# Tuning a nanobody against an ACT domain protein

The target is an ACT domain-containing protein from the PVC group of bacteria.

Target sequence: MQFKIEKVDVWMGMAADKPGALGEMLERISKAGAQLEFIFARPAGKDQAVFFLAPVKGTAVLKAARTMGIKKSEQMVSFRIHGPDRAGLGAKIACAMGSEGINISGFSGMTMAKQCLGYMGVNKKDAARAQKILKKILQP

Starting nanobody (115 residues): QVQLVESGGGLVQAGGSLRLSCAASGFTVSKQDMYWYRQAPGKEREWVAAIFKDGDETEYADSVKGRFTISRDNAKNTVYLQMNSLKPEDTAVYYCYVMTNDPYWGQGTQVTVSA

Computed backbone of the complex, before any changes:
Amino acid sequence: MQFKIEKVDVWMGMAADKPGALGEMLERISKAGAQLEFIFARPAGKDQAVFFLAPVKGTAVLKAARTMGIKKSEQMVSFRIHGPDRAGLGAKIACAMGSEGINISGFSGMTMAKQCLGYMGVNKKDAARAQKILKKILQP
Amino acid sequence: QVQLVESGGGLVQAGGSLRLSCAASGFTVSKQDMYWYRQAPGKEREWVAAIFKDGDETEYADSVKGRFTISRDNAKNTVYLQMNSLKPEDTAVYYCYVMTNDPYWGQGTQVTVSA
């Protein structure tokens, strides 16, 4: 199995920063057919949180997202990295980005059945350089 | 810096009309999806209407369809909510909302509909 690297859009949403708010948001978009692989949240002022979601695709999902105030980020993109599970992979990727002066704004990973799936967020201005680095270090 | 300032709220009898305004600064309203939300006492803030960037497409909550109309005036950088056939159940603080790279809310305008 080889690494598969895809540039994907980062989607942003808002919810109250309180118990149950994330679940309510997820339930609504799930009913529209979303099968999310990545969810990350951060505080965004008093009693609010910003969520970052991927993937958001398909006509019904996109319509639901728009009415929920979920939008595609104008400043960030993510790389979906899928491939064999290897020890130290996250460190290798993060160090390579740092050596080129690329800030990682979010980085997640999950392993299952000898495979890994990760999402690495960067500013759109760095996307082309980040993609080249990923291909260099992950694809023969 | 992004700012949203709502106005046009007030007291109105059932069946009446109001037009809310949301004056925006720090961004261009035609380039963002713009939203109205409302919050009645003791309830969660709920979505009311949206107007989407790149055209005139709009969406409404079922409870306001056919009664409320969202619009924008790009020259004034302002979003409107025309509220017709008002009901006591529409009593709430109405908020204008935009997500740029962070969520931004106005301070809200009170709408009170008396029986």
């Amino acid at each position: 199995m080889q690494f598969k690297i895809e540039k994907v859009d980062v989607w942003m949403g808002m919810a109250a920063d309180k118990p149950g708010a994330l679940g309510e948001m997820l339930e609504r978009i799930s009913k529209a057919g979303a099968q999310l692989e990545f969810i990350f949240a951060r505080p965004a002022g008093k009693d609010q949180a910003v969520f970052f979601l991927a993937p958001v695709k398909g006509t019904a999902v996109l319509k639901a997202a728009r009415t929920m105030g979920i939008k595609k980020s104008e400043q960030m993109v993510s790389f979906r990295i899928h491939g064999p599970d290897r020890a130290g992979l996250g460190a290798k990727i993060a160090c390579a980005m740092g050596s080129e002066g690329i800030n990682i704004s979010g980085f997640s990973g999950m392993t299952m059945a000898k495979q890994c799936l990760g999402y690495m967020g960067v500013n759109k201005k760095d996307a082309a350089r980040a993609q080249k680095i990923l291909k260099k270090i992950l694809q023969p | 810096q992004v700012q949203l300032v709502e106005s046009g709220g007030g007291l109105v009898q059932a069946g009446g009309s109001l037009r809310l305004s949301c004056a925006a600064s720090g961004f261009t309203v035609s380039k963002q999806d713009m939203y109205w939300y409302r919050q009645a006492p003791g309830k969660e803030r709920e979505w009311v209407a949206a107007i989407f960037k790149d055209g005139d497409e709009t969406e409404y909550a079922d409870s306001v369809k056919g009664r409320f109309t969202i619009s924008r005036d790009n020259a004034k950088n302002t979003v409107y909510l025309q509220m017709n056939s008002l009901k006591p159940e529409d009593t709430a603080v109405y908020y204008c909302y935009v997500m740029t790279n962070d969520p931004y809310w106005g301070q809200g305008t009170q709408v009170t509909v008396s029986a």

The target site spans strands (Met12 to Met14, Arg42, Ala44, Gln48, Val50), a helical patch (Arg66 to Met68) and loop residues (Gly69, Lys71, Glu74, Gln75). Numbering is sequential along each chain, not by antibody convention.

All structures and binding effects here are computed, not measured. Each step mutates the template, the best nanobody so far, and is compared with it. Mutated residues always belong to the binder.

## Step 1

Problem: Predicted gain, loss or no change from Asn101 to Leu?

Solution: Loss. In CDR3, Asn101 lies against the target's Gln75 and hydrogen-bonds to it. Leucine's side chain cannot make that bond, but the mutant has no reliable pose to confirm the cause.

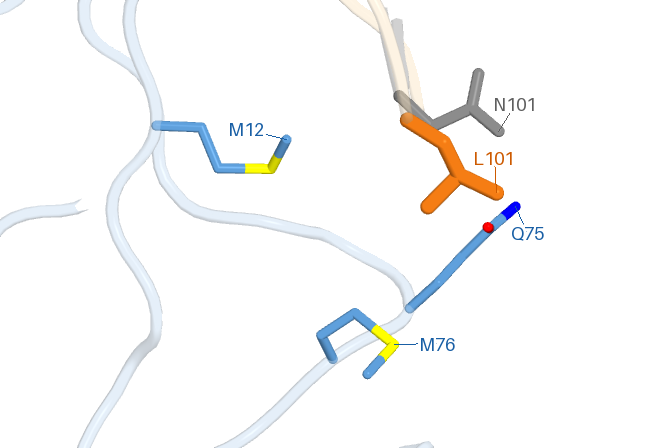
Asn101 to Leu near target Met12, Gln75 and Met76, with the old side chain gray, the new one orange and target residues blue. Here and below, any dashes link polar atoms that lie close in one sampled model; the text goes by what most predictions agree on, which may be fewer bonds.

## Step 2

Problem: Describe the change in predicted affinity from Tyr97 to Leu, Met99 to Ala and Asp102 to Glu.

Solution: It falls sharply. These CDR3 residues all touch the target: Tyr97 at Met14, Met99 at Gly13, Met14, Val50 and Lys71, and Asp102 through a salt bridge to Arg42. Smaller side chains at 97 and 99 may leave gaps, but the pose is uncertain and no mutation can be singled out.

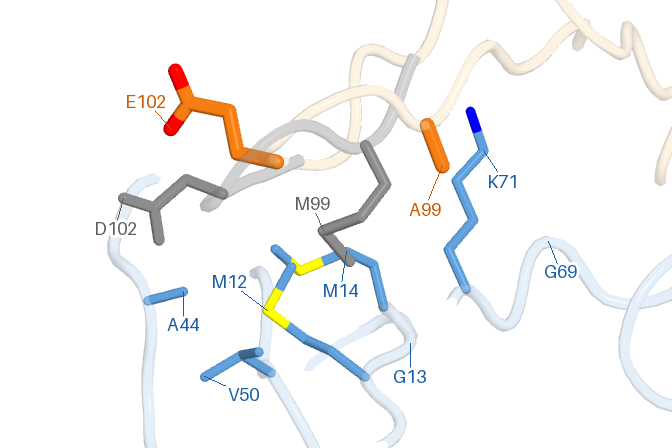
Met99 to Ala and Asp102 to Glu, with target Met14, Ala44, Val50 and Lys71.

## Step 3

Problem: Is Phe52 to Tyr expected to benefit engagement of the target?

Solution: No, it is detrimental in this template. Phe52, in CDR2, rests on the target's Arg66. Tyrosine adds only a hydroxyl, and without a dependable pose the loss goes unexplained.

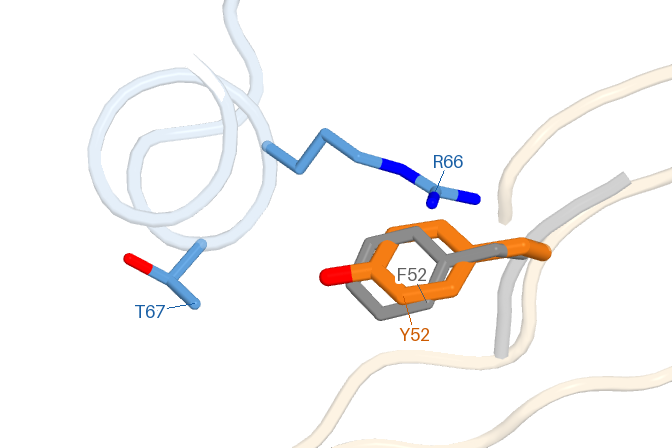
Phe52 to Tyr beside target Arg66 and Thr67.

## Step 4

Problem: Predicted gain, loss or no change from Phe52 to Trp, Tyr97 to Phe and Asn101 to Tyr?

Solution: A large loss. The mutations enlarge the ring at the target's Arg66, remove a hydroxyl near Met14 and replace the amide that bonds to Gln75. No convincing pose emerges, and their effects cannot be separated.

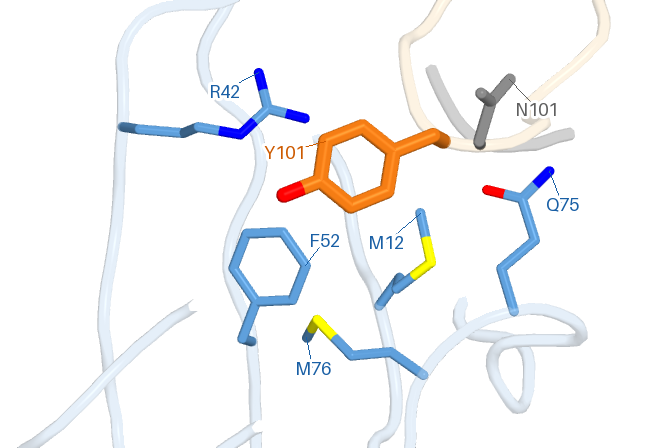
Asn101 to Tyr near target Met12, Arg42 and Gln75.

## Step 5

Problem: How does predicted affinity respond to Phe52 to Leu?

Solution: It falls. Leucine stays hydrophobic but lacks a flat ring to lay against the target's Arg66. That may matter, though the mutant's placement is too uncertain to tell.

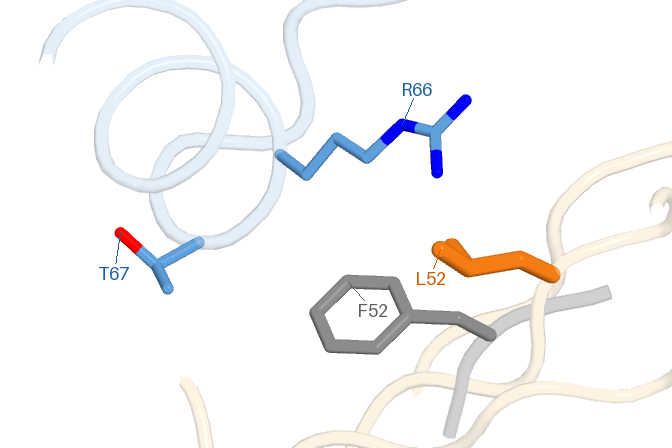
Phe52 to Leu beside target Arg66 and Thr67.

## Step 6

Problem: Do Phe52 to Tyr, Thr100 to Ile and Asn101 to Leu help predicted binding?

Solution: No, they are strongly detrimental. Thr100, in CDR3, only grazes the target's Met12 and Lys71. The other two mutations each lose on their own, so their costs may add, but no trustworthy pose shows how.

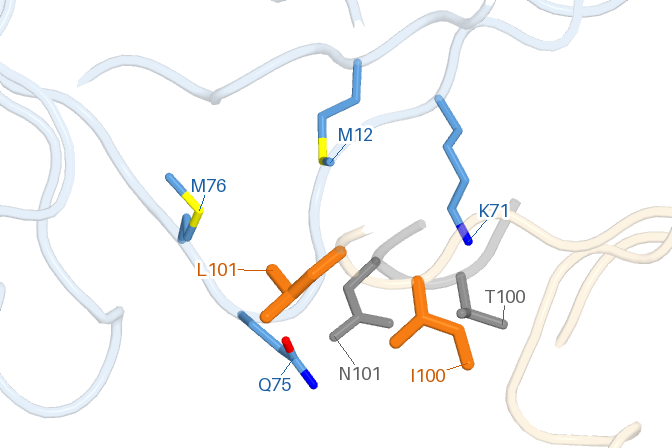
Thr100 to Ile and Asn101 to Leu, with target Met12, Lys71 and Gln75.

## Step 7

Problem: Predicted gain, loss or no change from Tyr35 to Arg?

Solution: Gain, and this design becomes the template. In CDR1, Tyr35 hydrogen-bonds to the backbone of the target's Arg66 and touches both Arg66 and Gly69. Arginine keeps the bond and the Gly69 contact, but not the packing on Arg66. The binder's Glu59 also loses its contacts with target Lys63 and Thr67.

A flexible, charged donor may suit the backbone carbonyls near a helix end, although the contacts alone do not explain the gain.

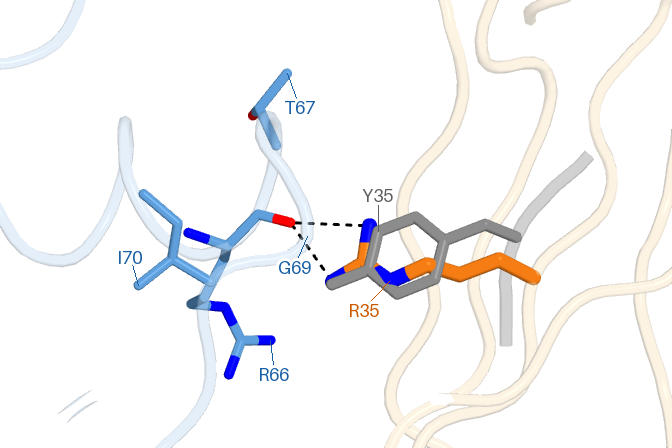
Tyr35 to Arg near target Arg66, Thr67 and Gly69.

## Step 8

Problem: Describe the change in predicted affinity from Asn101 to Lys.

Solution: It holds about steady, so Asn101 stays. Lysine gives up both the bond and the packing with the target's Gln75, while keeping a backbone hydrogen bond to Arg42 that this template makes. The Gln75 bond therefore seems dispensable here, and polarity may matter more.

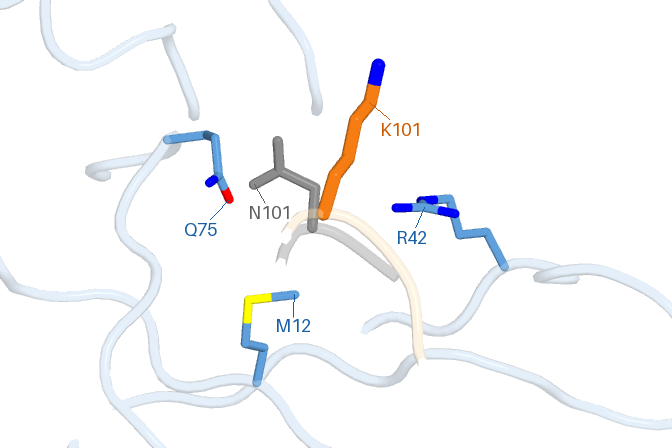
Asn101 to Lys near target Met12, Arg42 and Gln75.

## Step 9

Problem: Are Arg35 to Tyr, Met99 to Leu and Asn101 to Leu expected to be beneficial?

Solution: No, together they are detrimental. Tyr35 still touches the target's Gly69 but misses the Arg66 backbone bond. Leu99 loses Met14, and Leu101 lies against Gln75 without bonding to it. The earlier single mutations cast suspicion on positions 35 and 101, while the effect of Leu99 remains unknown.

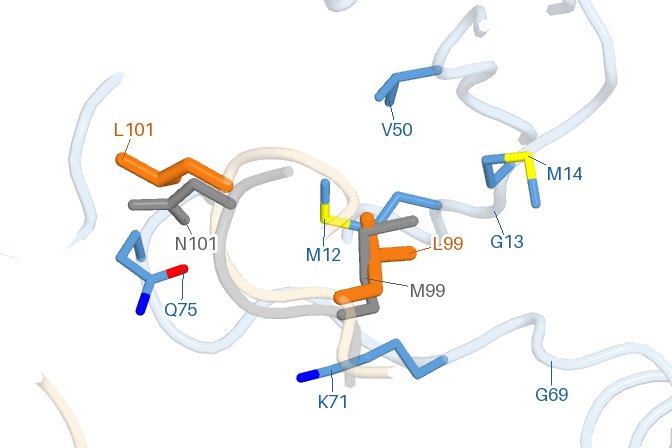
Met99 to Leu and Asn101 to Leu, with target Met12, Met14, Lys71 and Gln75.

## Step 10

Problem: Predicted gain, loss or no change from Phe52 to Tyr, Tyr97 to Arg and Asp102 to Gly?

Solution: A large loss. Besides altering the ring at the target's Arg66, this puts a charge where Tyr97 meets hydrophobic Met14 and removes the acid paired with Arg42. Either could be costly, but the mutant has no settled pose and neither is tested alone.

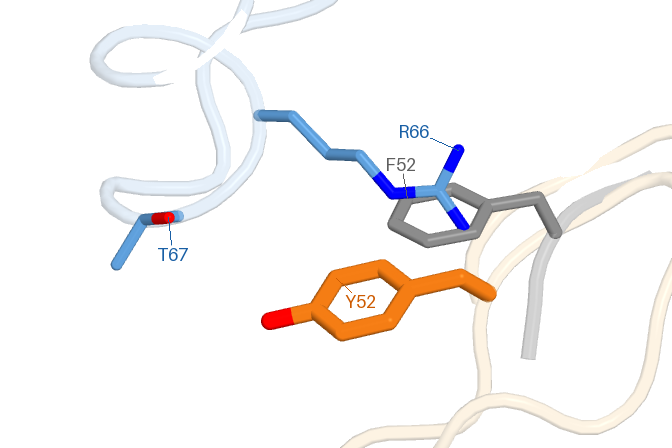
Phe52 to Tyr beside target Arg66 and Thr67.

## Step 11

Problem: What happens to predicted affinity with Pro103 to Arg?

Solution: It falls sharply. Pro103, in CDR3, nestles against the target's Met14, Ala44, Gln48 and Val50. The mutant cannot be placed with confidence, but a long, charged side chain probably fits this largely nonpolar patch poorly.

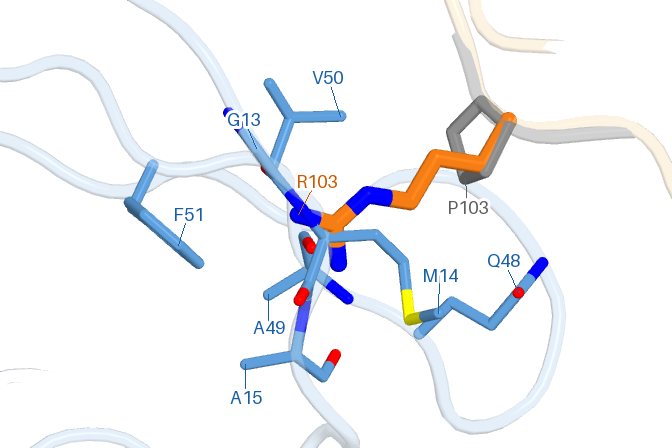
Pro103 to Arg, laid onto the template's pose, near target Met14, Gln48 and Val50.

## Step 12

Problem: Does Phe52 to His benefit modelled engagement?

Solution: No, it is essentially inconsequential, and Phe52 stays. Histidine keeps a ring against the target's Arg66 and adds a hydrogen bond to it, while the binder's Arg35 gains one to the Thr67 backbone. The new bonds may only repay the cost of taking polar groups out of water.

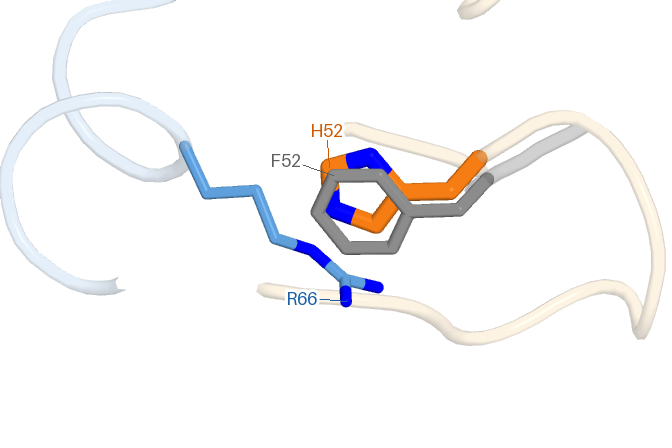
Phe52 to His beside target Arg66.

## Step 13

Problem: Predicted gain, loss or no change from Phe52 to Asp?

Solution: Loss. Aspartate forms a salt bridge with the target's Arg66, and the binder's Arg35 again reaches the Thr67 backbone, but the ring packing disappears. As with leucine, the missing ring may be the cost, and opposite charge does not make up for it.

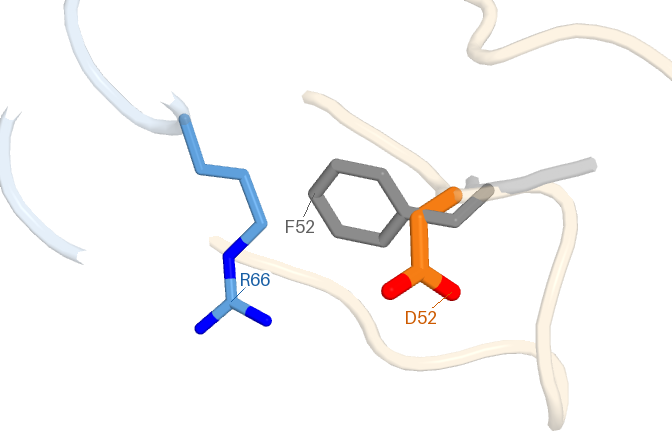
Phe52 to Asp beside target Arg66.

## Step 14

Problem: Describe the change in predicted affinity from Phe52 to Tyr, Asp54 to Glu and Met99 to Leu.

Solution: It rises, and all three mutations enter the template. Tyr52 keeps the packing on the target's Arg66 and adds a bond to its backbone. Position 54, in CDR2, makes no lasting contact before or after. Leu99 loses Met14 but keeps Met12, Gly13 and Lys71, including the backbone bond to Lys71.

Elsewhere in the binder, Arg35 bonds to the target's Thr67 backbone, Glu59 settles against Thr67, and Asn101 stops packing on Gln75. No single mutation earns the credit. Tyr52 alone loses in step 3, so its value may depend on neighbours such as Arg35.

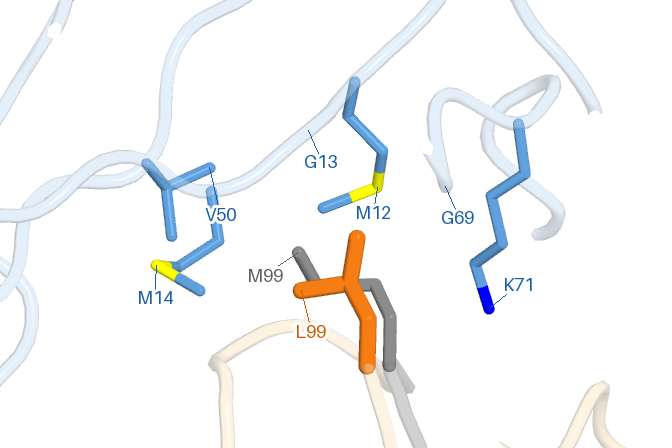
Met99 to Leu near target Met12, Gly13, Met14 and Lys71.

## Step 15

Problem: Is Pro103 to Lys expected to help engagement?

Solution: No, it is strongly detrimental. Like arginine, lysine brings length and charge to the patch around the target's Met14 and Val50, and yields no reliable pose. Losing proline's rigidity may also unsettle CDR3.

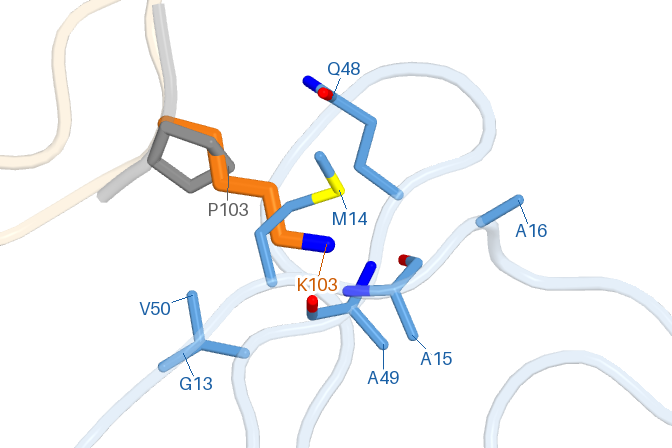
Pro103 to Lys, laid onto the template's pose, near target Met14, Gln48 and Val50.

## Step 16

Problem: Predicted gain, loss or no change from Tyr52 to Trp?

Solution: A large loss. Tryptophan still touches the target's Arg66 but drops the backbone bond. The binder's Arg35, Trp47 and Glu59 all lose contacts with target Thr67, which suggests that the larger ring disturbs the whole helical patch.

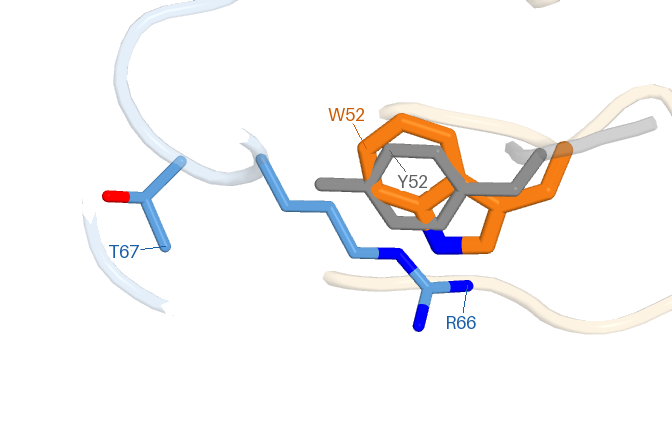
Tyr52 to Trp beside target Arg66 and Thr67.

## What this target wants

The best design comes from step 14 and carries Tyr35 to Arg, Phe52 to Tyr, Asp54 to Glu and Met99 to Leu. Its predicted binding is far better than the starting nanobody's, with moderate confidence in the interface.

Final sequence: QVQLVESGGGLVQAGGSLRLSCAASGFTVSKQDMRWYRQAPGKEREWVAAIYKEGDETEYADSVKGRFTISRDNAKNTVYLQMNSLKPEDTAVYYCYVLTNDPYWGQGTQVTVSA

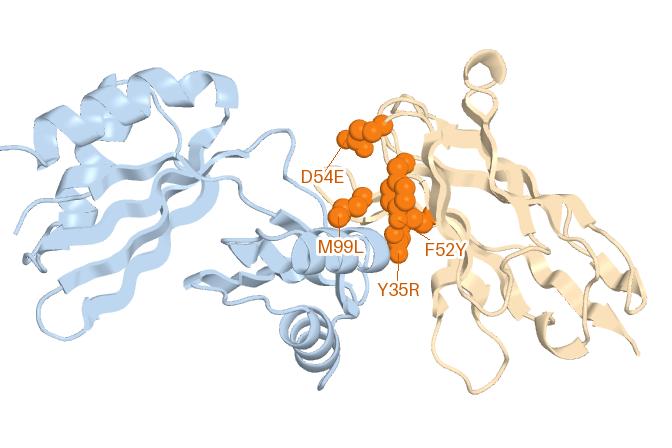
The final complex, with the target pale blue, the binder pale orange and side chains that differ from the start as orange spheres.

At the target's helix, the predictions favor binder Arg35, which bonds to the backbone of Arg66 and Thr67, and a single aromatic ring at 52 against Arg66. On the strands, they favor compact Pro103 and keep a hydrophobic methionine or leucine at 99. Position 101 does best with a polar side chain, asparagine or lysine.

Other binder contacts persist without being tested individually. Tyr97 and Trp105 cover the target's Met14, Trp47 and Glu59 meet Thr67, and Gln32 bonds to Lys71. Binder Lys53, Glu57 and Asp102 pair with target Glu74, Arg66 and Arg42, respectively. One possible liability remains where binder Glu44 sits near the like charge of target Glu24.

The predictions argue against long, positive side chains at 103, leucine at 101, and leucine, aspartate or tryptophan at 52.